# Editing a nanobody against a Copia-like N-terminal domain protein

The target is a retrotransposon Copia-like N-terminal domain-containing protein from Pentapetalae.

Target sequence: MVLVSKVLEGDNYSTWSRAMRISLSAKNKIGFVTVSIKPPSSTDDSFPLWQRCNDMVISWLLNSIHLNIASSVIYVETATEIWADLQERFSQGTIQEFIKSSETLWNMSRGNN

Starting nanobody, numbered sequentially along the chain: DVQLVESGGGLVQAGGSLGLSCAASGTIDSDSVMGWYRQAPGKQREMVATSINEQFSRYADSAKGRFTISRDNAKNTVYLQMNSLKPEDTAVYYCNYVYDDDYGKLQDYWGQGTQVTVSS

This is the structural model for those sequences.
């Protein structure tokens, strides 16, 4: 299942992350990326079911990102770890695009007087 | 309801190979998680291999490099190829199928199990 209309390609993190959060919330799984659903101890009877649900969220995340990006994160054990890695790697690029867009708008405004 | 039927278990000598299969009634969703678990006498059931989706799988440390999970969604079937078998692999092997229903609730199904016995 693909939860977003456009996969993460590196320069669309802000749009992708918002769409993905909305979709995960709709499936009642946002807690797997916000750390509000913490993994139980590996010896706890609830751990196997938690792990399978965590793996399901991982499947959705991997299907929502470009294959080249997915191959770099397939070794992590938790959806939280994948989410944090994508934020660290790609959220700064979104900041740079915003700064460049603001500079363009500012230059256009200055030319009027 | 989903029914899971395991097959392929049996007796094999150490160092040998064995292939397990598990057929599910109905259609396997592409975002479902399927896997193999095992339970040895006097031990808790443990994960052996999990197919996260068609591209990605997870393995227990004891299975890495020796076991391969694969799935055929068209046949509603998951497979476990076990190579270089050791006596400590002796257990009942269970198939597991998990999917997220329309209400966001996990549905969790188990097969009846198939016995694998590895002699030294």
């Amino acid at each position: 299942m693909v939860l977003v209309s456009k996969v993460l390609e590196g320069d669309n993190y802000s749009t992708w992350s918002r769409a993905m959060r909305i979709s995960l919330s709709a499936k009642n799984k946002i807690g797997f990326v916000t750390v509000s659903i913490k993994p139980p101890s590996s010896t706890d009877d609830s751990f196997p079911l938690w792990q399978r649900c965590n793996d399901m969220v991982i499947s959705w995340l991997l299907n929502s990102i470009h294959l080249n990006i997915a191959s770099s994160v397939i070794y992590v054990e938790t959806a939280t770890e994948i989410w944090a890695d994508l934020q660290e790697r790609f959220s700064q690029g979104t900041i740079q695009e915003f700064i460049k867009s603001s500079e363009t708008l500012w230059n256009m405004s200055r030319g009027n007087n | 309801d989903v029914q899971l039927v395991e097959s392929g278990g049996g007796l094999v000598q150490a160092g040998g190979s064995l292939g397990l299969s598990c057929a599910a009634s109905g259609t396997i969703d592409s975002d479902s998680v399927m896997g193999w678990y095992r339970q040895a006498p006097g031990k808790q059931r443990e994960m052996v291999a999990t197919s996260i989706n068609e591209q990605f799988s997870r393995y227990a440390d004891s299975a890495k490099g020796r076991f391969t999970i694969s799935r055929d969604n068209a046949k509603n079937t998951v497979y476990l190829q076990m190579n270089s078998l050791k006596p400590e692999d002796t257990a009942v092997y269970y198939c597991n199928y998990v999917y997220d229903d329309d209400y966001g609730k996990l549905q969790d199904y188990w097969g009846q199990g198939t016995q694998v016995t590895v002699s030294s």

Every structure and binding outcome here is a prediction from modelled complexes, not a measurement.

## Y99P

What happens to predicted affinity when Y99P is introduced into the binder's CDR3?

Result: It falls. Tyr99 only grazes the target's Met56, yet the proline design cannot be placed on the target with confidence. Proline restricts the backbone and lacks an amide hydrogen, so it may distort the loop. The starting design remains the template, the best so far and the basis for the next edit.

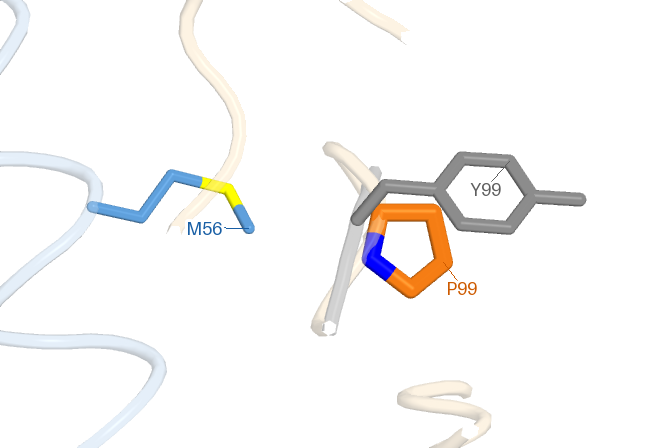
Y99P beside the target's Met56, with the old side chain gray, the new one orange and target residues blue. In every panel, a dashed line is a polar contact in that particular model; the description keeps to bonds found in a majority of the models.

## N96S

Is N96S, at the base of CDR3, predicted to enhance affinity, reduce it or leave it alone?

Result: Enhance it. Asn96 rests against the target's Arg52 and hydrogen-bonds to it, whereas serine hardly reaches it. The gains come in the binder's framework: Tyr37 meets the target's Pro48 and hydrogen-bonds to Gln51, and the binder's Gln44 bonds to the backbone of target Thr43. The smaller side chain may let the framework settle closer. N96S joins the template.

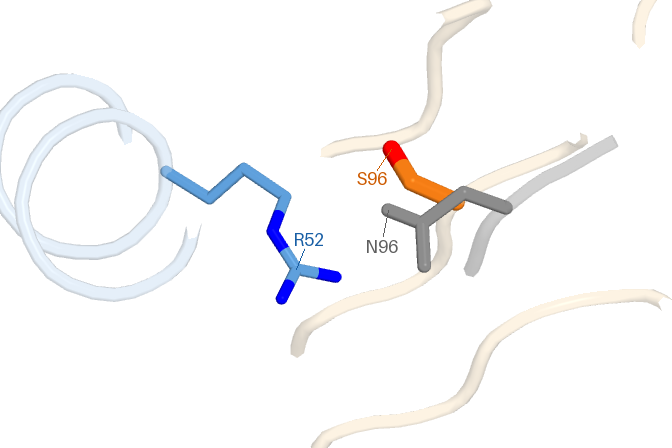
N96S beside the target's Arg52.

## D100E

Is predicted binding better after D100E in CDR3, or not?

Result: Not. It is worse. Asp100 forms salt bridges with the target's Lys27 and Lys29 and lies against Lys27 and Trp60. Glutamate keeps the bridges and the Trp60 contact, trading close packing with Lys27 for Met56. These similar contacts do not clearly explain the loss, though the longer, more flexible acid may fit less well. Asp100 stays.

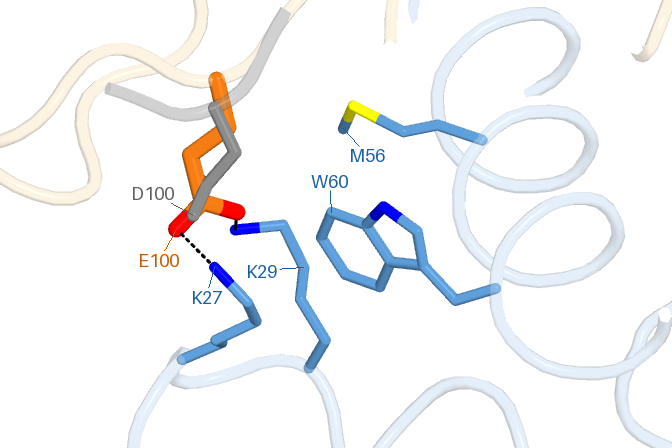
D100E with the target's Lys27, Lys29, Met56 and Trp60.

## N53T

Would N53T in CDR2 be a step backward for this binder?

Result: No, the prediction is more like standing still. Asn53 hydrogen-bonds to the target's Asn63, while threonine instead leans on Ser59 and Leu62. The binder's Ile52 also loses its backbone hydrogen bond to target Ser59. The new packing seems to offset the lost polar contacts, and the template is unchanged.

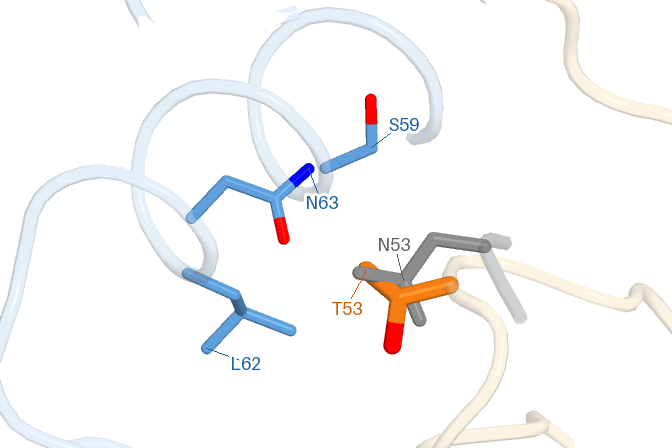
N53T with the target's Ser59, Leu62 and Asn63.

## D100K

Would the D100K variant hurt the binder's predicted grip on the target?

Result: Yes, it would weaken it greatly. No reliable complex emerges. The edit replaces the acid that pairs with the target's Lys27 and Lys29 with another positive charge, probably turning attraction into repulsion. Taken with D100E, this suggests that both charge and length matter here. The template keeps Asp100.

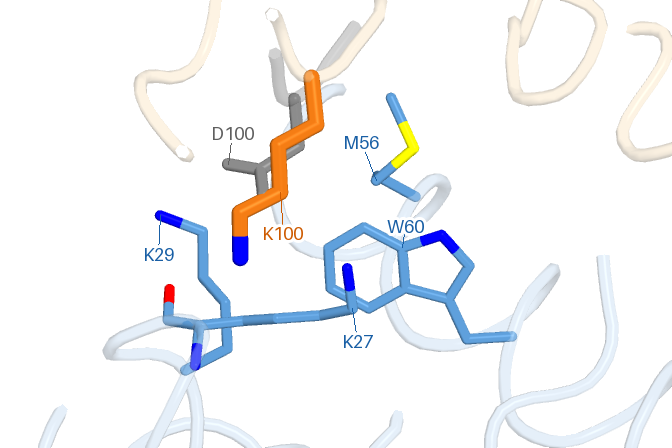
D100K with the target's Lys27, Lys29, Met56 and Trp60.

## R58Y

What happens to computed affinity when R58Y is introduced into CDR2?

Result: It drops. Arg58 makes a salt bridge with the target's Asp55. Tyrosine gives that up to sit against the target's Ile58 and Ile74 and hydrogen-bond to the backbone of Val76. The binder's Gln55 and Phe56 gain contacts with target Leu67 and Ser71, respectively, while its Ile52 loses touch with target Ile58. The added contacts apparently cannot replace the charge pair, and arginine is retained.

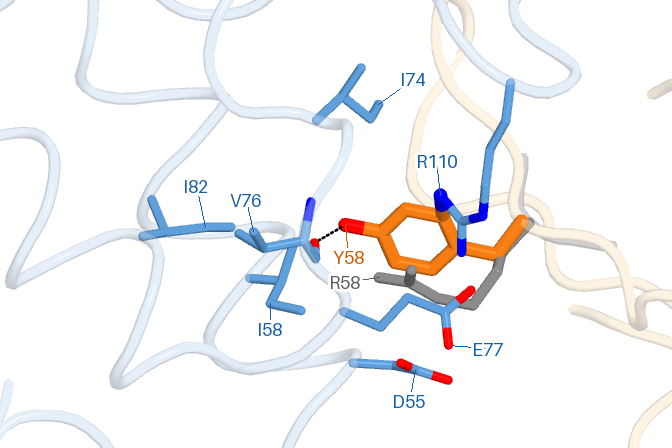
R58Y with the target's Asp55, Ile58, Ile74, Val76 and Glu77.

## I52Y

Categorise I52Y in CDR2 by its predicted effect: affinity-enhancing, affinity-reducing or affinity-neutral.

Result: Roughly neutral. Ile52 touches the target's Ile58 and Ser59, and its backbone hydrogen-bonds to Ser59. Tyrosine keeps all of this and extends to Asp55, Leu62 and Ile74. The binder's Thr50 also gains a hydrogen bond to target Asp55, and its Arg58 meets Glu77.

However, the binder's Asp61 comes close to the like-charged target Glu77, its Tyr37 parts from Pro48 and Gln51, and its Asp108 leaves Leu49. Gains and losses appear to cancel, so the edit is not kept.

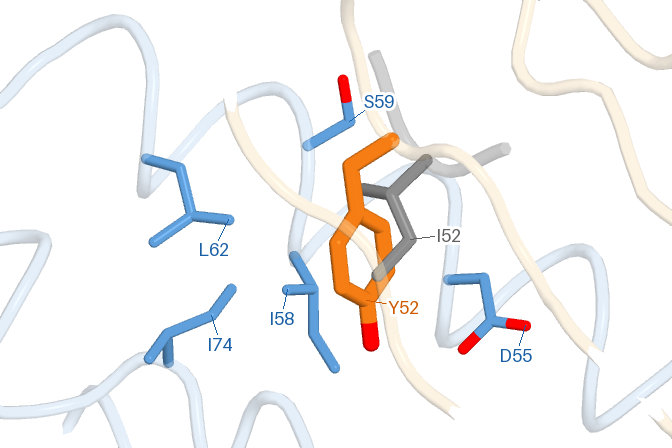
I52Y with the target's Asp55, Ile58, Ser59, Leu62 and Ile74.

## L106W

Does L106W in CDR3 improve modelled binding, or not?

Result: No, it is about the same. Leu106 lies against the target's Cys53 and Met56. Tryptophan covers these and also reaches Lys29, Phe32 and Trp60. The site evidently has room for a large ring, but the contacts do not explain why wider coverage brings no benefit. Leu106 stays.

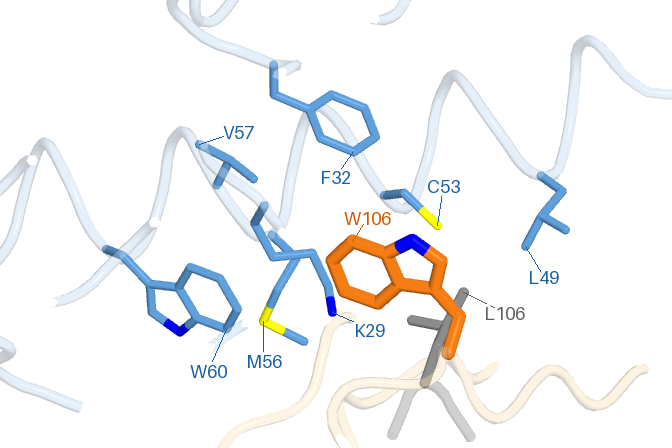
L106W with the target's Lys29, Phe32, Cys53, Met56 and Trp60.

## T50E

Would T50E in CDR2 set predicted binding back?

Result: Yes, a long way. Thr50 sits directly against the target's Asp55, and with glutamate there the binder finds no dependable position. A longer, negatively charged side chain could both crowd and repel that aspartate. The template keeps threonine.

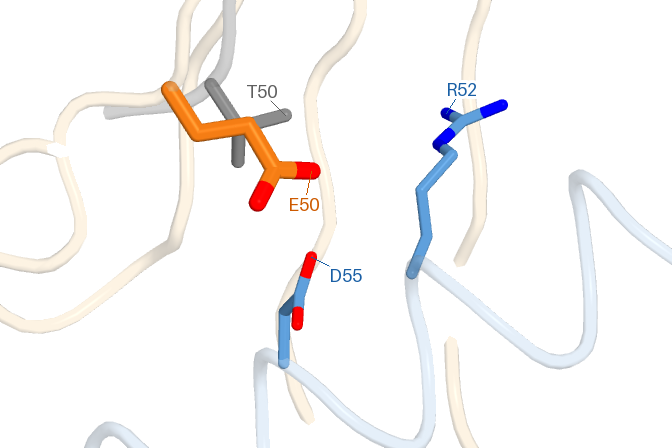
T50E with the target's Arg52 and Asp55.

## F56Y

Would F56Y in CDR2 loosen the binder's hold on the target?

Result: No, binding is expected to hold about steady. Phe56 lies across a hydrophobic patch formed by the target's Leu62, Leu67, Ala70 and Ile74. Tyrosine retains only Leu62 and Ile74, and the binder's Thr50 loses contact with target Asp55. The ring seems to preserve enough packing, while the added hydroxyl finds no hydrogen-bond partner on the target. Phenylalanine remains.

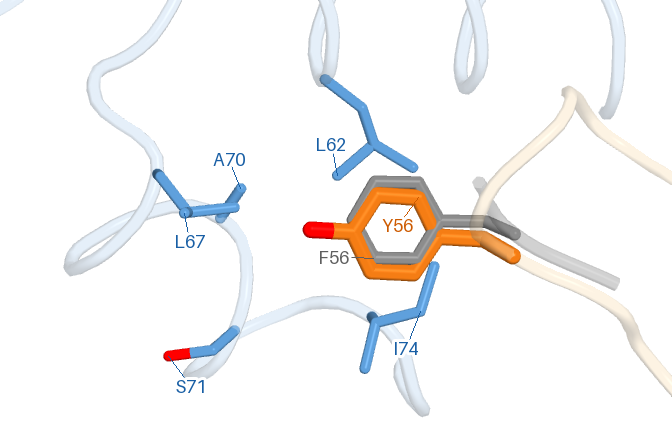
F56Y with the target's Leu62, Leu67, Ala70, Ser71 and Ile74.

## I52W

How does predicted affinity respond when I52W is introduced into CDR2?

Result: It rises. Tryptophan preserves isoleucine's contacts with the target's Ile58 and Ser59, including the backbone hydrogen bond. Like tyrosine, it also reaches Asp55, Leu62 and Ile74. Unlike tyrosine, it hydrogen-bonds to Asp55, and this combination of a broad ring and a well-placed donor may be its advantage.

Elsewhere, the binder's Gln44 hydrogen-bonds to target Asp45, its Phe56 meets Ser71, and its Tyr109 backbone bonds to Arg52. Its Tyr37 and Asp108 lose their packing with Pro48 and Leu49, respectively. The template now carries N96S+I52W.

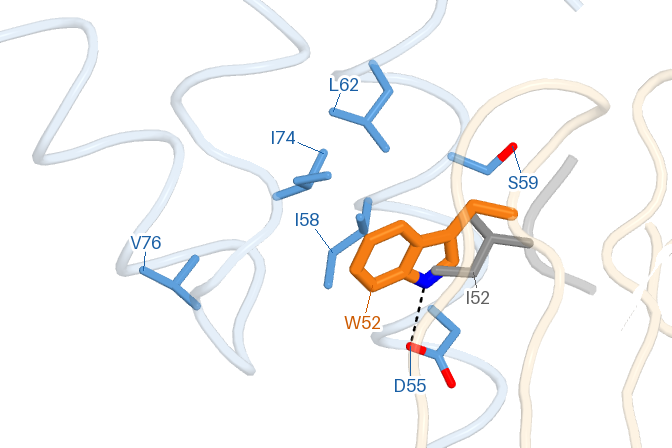
I52W with the target's Asp55, Ile58, Ser59, Leu62 and Ile74.

## T50R

In the prediction, is T50R in CDR2 affinity-enhancing, affinity-reducing or affinity-neutral?

Result: Strongly affinity-reducing. Arginine might seem a natural partner for the target's Asp55, which Thr50 touches, but modelling yields no trustworthy complex. Since glutamate also does badly here, the likely problem is fitting a long, charged side chain of either sign into a tight space. Thr50 stays.

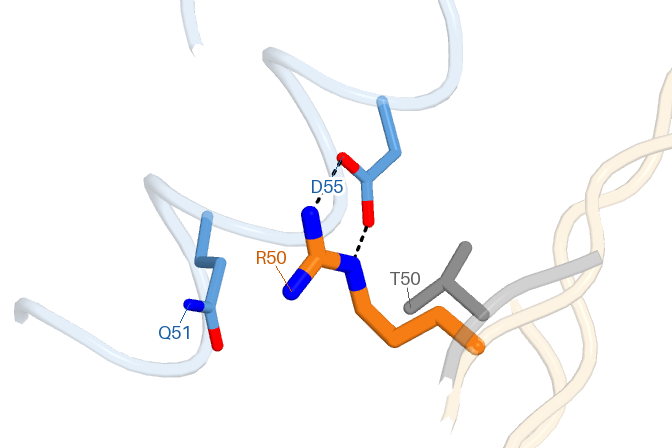
T50R with the target's Gln51 and Asp55.

## W52R

Is computed binding better after W52R in CDR2, or not?

Result: Not. It is far worse. Arginine forms a salt bridge with the target's Asp55, hydrogen-bonds to the Val76 backbone, and keeps the Ile58 contact and the backbone bond to Ser59. It loses tryptophan's packing against Asp55, Ser59, Leu62 and Ile74.

The binder's Gln44 and Tyr109 also lose their bonds to target Asp45 and Arg52, although its Asp100 and Leu106 pick up Met56 and Leu49. Isoleucine, tyrosine and tryptophan all fare better, suggesting that this largely hydrophobic site suits a charged group poorly. Trp52 is retained.

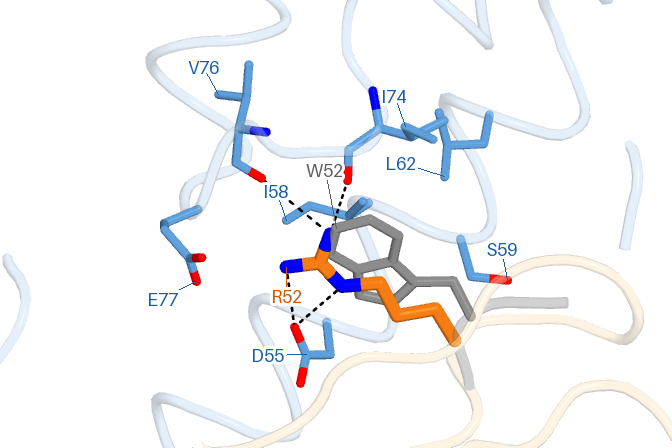
W52R with the target's Asp55, Ile58, Ser59, Leu62, Ile74 and Val76.

## R58Y on the N96S+I52W template

Would R58Y be a step backward now that the binder carries Trp52?

Result: Yes, predicted binding worsens. This time tyrosine rests against the target's Glu77 and hydrogen-bonds to it, but the salt bridge from Arg58 to target Asp55 is again lost. The same outcome with different replacement contacts points to that bridge as the important feature. The template is unchanged.

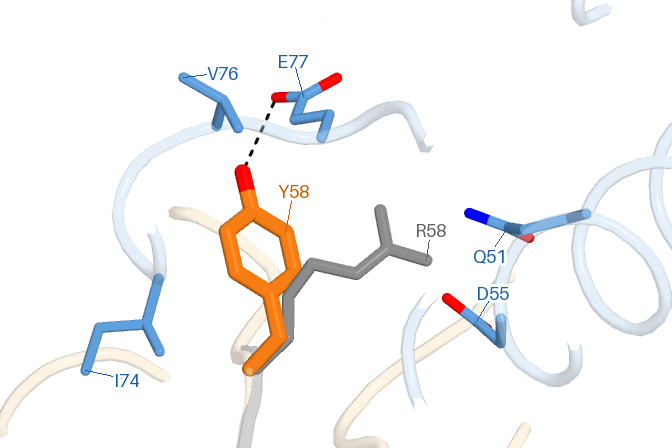
R58Y with the target's Asp55, Ile74, Val76 and Glu77.

## Y99I

Would the Y99I variant in CDR3 hurt the binder's grip?

Result: No, predicted binding stays about level. Isoleucine, like tyrosine, only brushes the target's Met56. The binder's Asp100 gains contact with Met56 as its Val33 loses it. Hydrogen bonds to target Arg52 disappear from the Tyr109 backbone and from Ser96, which makes one in this template. Tolerance of isoleucine supports the idea that proline's problem lies in the backbone. Tyr99 stays.

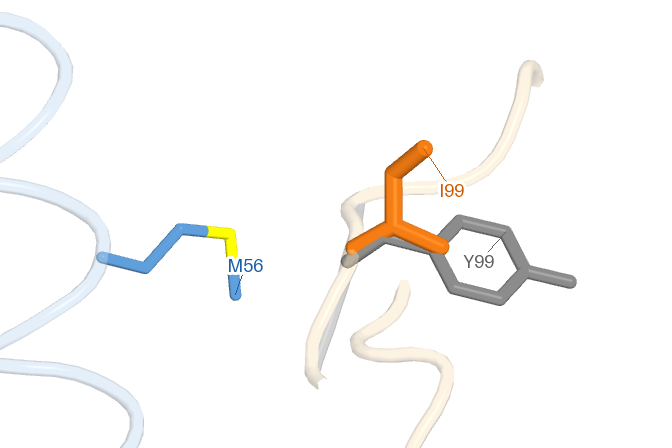
Y99I beside the target's Met56.

## R58L

What happens to expected affinity when R58L is introduced into CDR2?

Result: It falls sharply. Leucine can offer neither Arg58's salt bridge to the target's Asp55 nor the hydrogen bonds tyrosine makes nearby, and the design has no convincing placement. The position appears to need a polar side chain, preferably a positive one. Arginine remains.

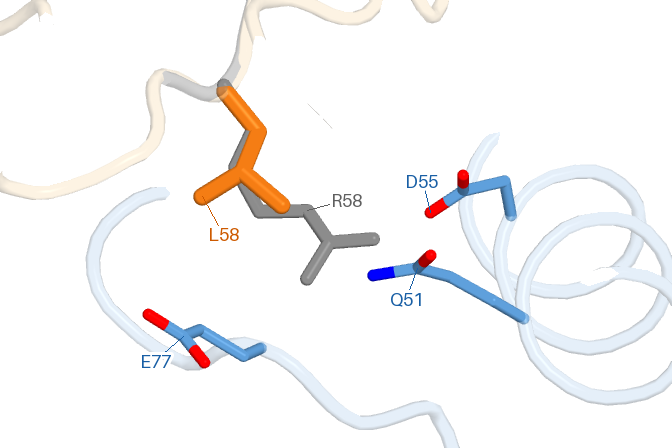
R58L with the target's Gln51, Asp55 and Glu77.

## V33A

Classify the predicted effect of V33A in CDR1: affinity-enhancing, affinity-reducing or affinity-neutral.

Result: Strongly affinity-enhancing. Val33 presses against the target's Asp55 and Met56. Alanine gives up this packing, and its backbone hydrogen-bonds to target Ser59. The backbones of the binder's Ser30 and Asp31 also bond to the target's Met1 backbone and Asn63, respectively, and its Tyr37 regains Pro48.

The binder's Asp31 loses its bond to the Met1 backbone, and its Gln44 loses those to target Thr43 and Asp45. Removing bulk plausibly lets CDR1 lie close enough to the target helix for its backbone to engage. V33A joins the template.

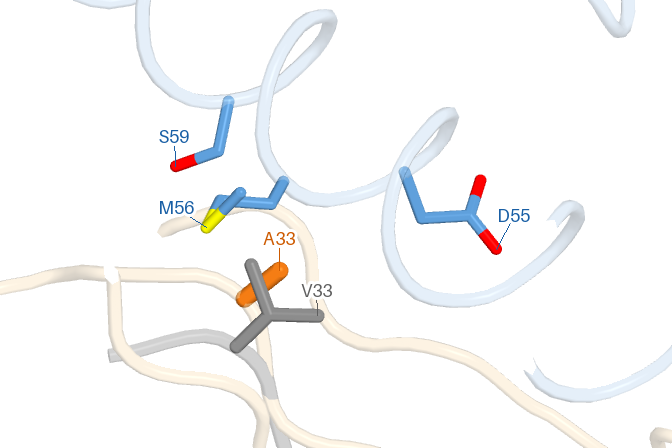
V33A with the target's Asp55, Met56 and Ser59.

## The best design: V33A+I52W+N96S

This design is predicted to bind far better than the starting nanobody, and its interface is modelled with confidence.

Final sequence: DVQLVESGGGLVQAGGSLGLSCAASGTIDSDSAMGWYRQAPGKQREMVATSWNEQFSRYADSAKGRFTISRDNAKNTVYLQMNSLKPEDTAVYYCSYVYDDDYGKLQDYWGQGTQVTVSS

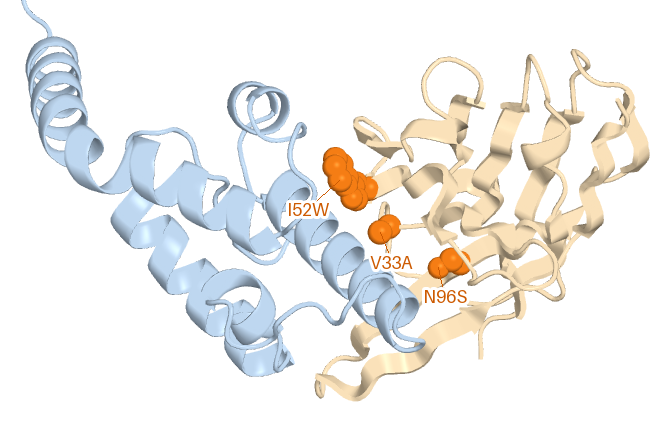
The whole final complex, with the target pale blue, the binder pale orange and the side chains that differ from the start as orange spheres.

## What this target wants from a binder

The predictions favor a close fit along the target helix running through Arg52, Asp55, Ser59 and Asn63. Around target Asp55, they favor a compact threonine at binder position 50, tryptophan at 52 and a salt-bridging arginine at 58. Trp52 and an aromatic ring at binder position 56 cover the hydrophobic surface around target Leu62 and Ile74.

Small side chains are favored at binder positions 33 and 96, apparently allowing CDR1 and the framework to engage. Position 100 prefers aspartate, facing the target's Lys27 and Lys29. In the final model, the binder's Ser96, Val98, Asp108 and Trp110 surround target Arg52, with Asp108 supplying a salt bridge, although only position 96 among these is tested by an edit.

The binder tolerates Thr53, Tyr56, Ile99 and Trp106 without predicted gain. The models argue against long, charged residues at 50, arginine at 52, tyrosine or leucine at 58, proline at 99, and a longer acid or a positive charge at 100.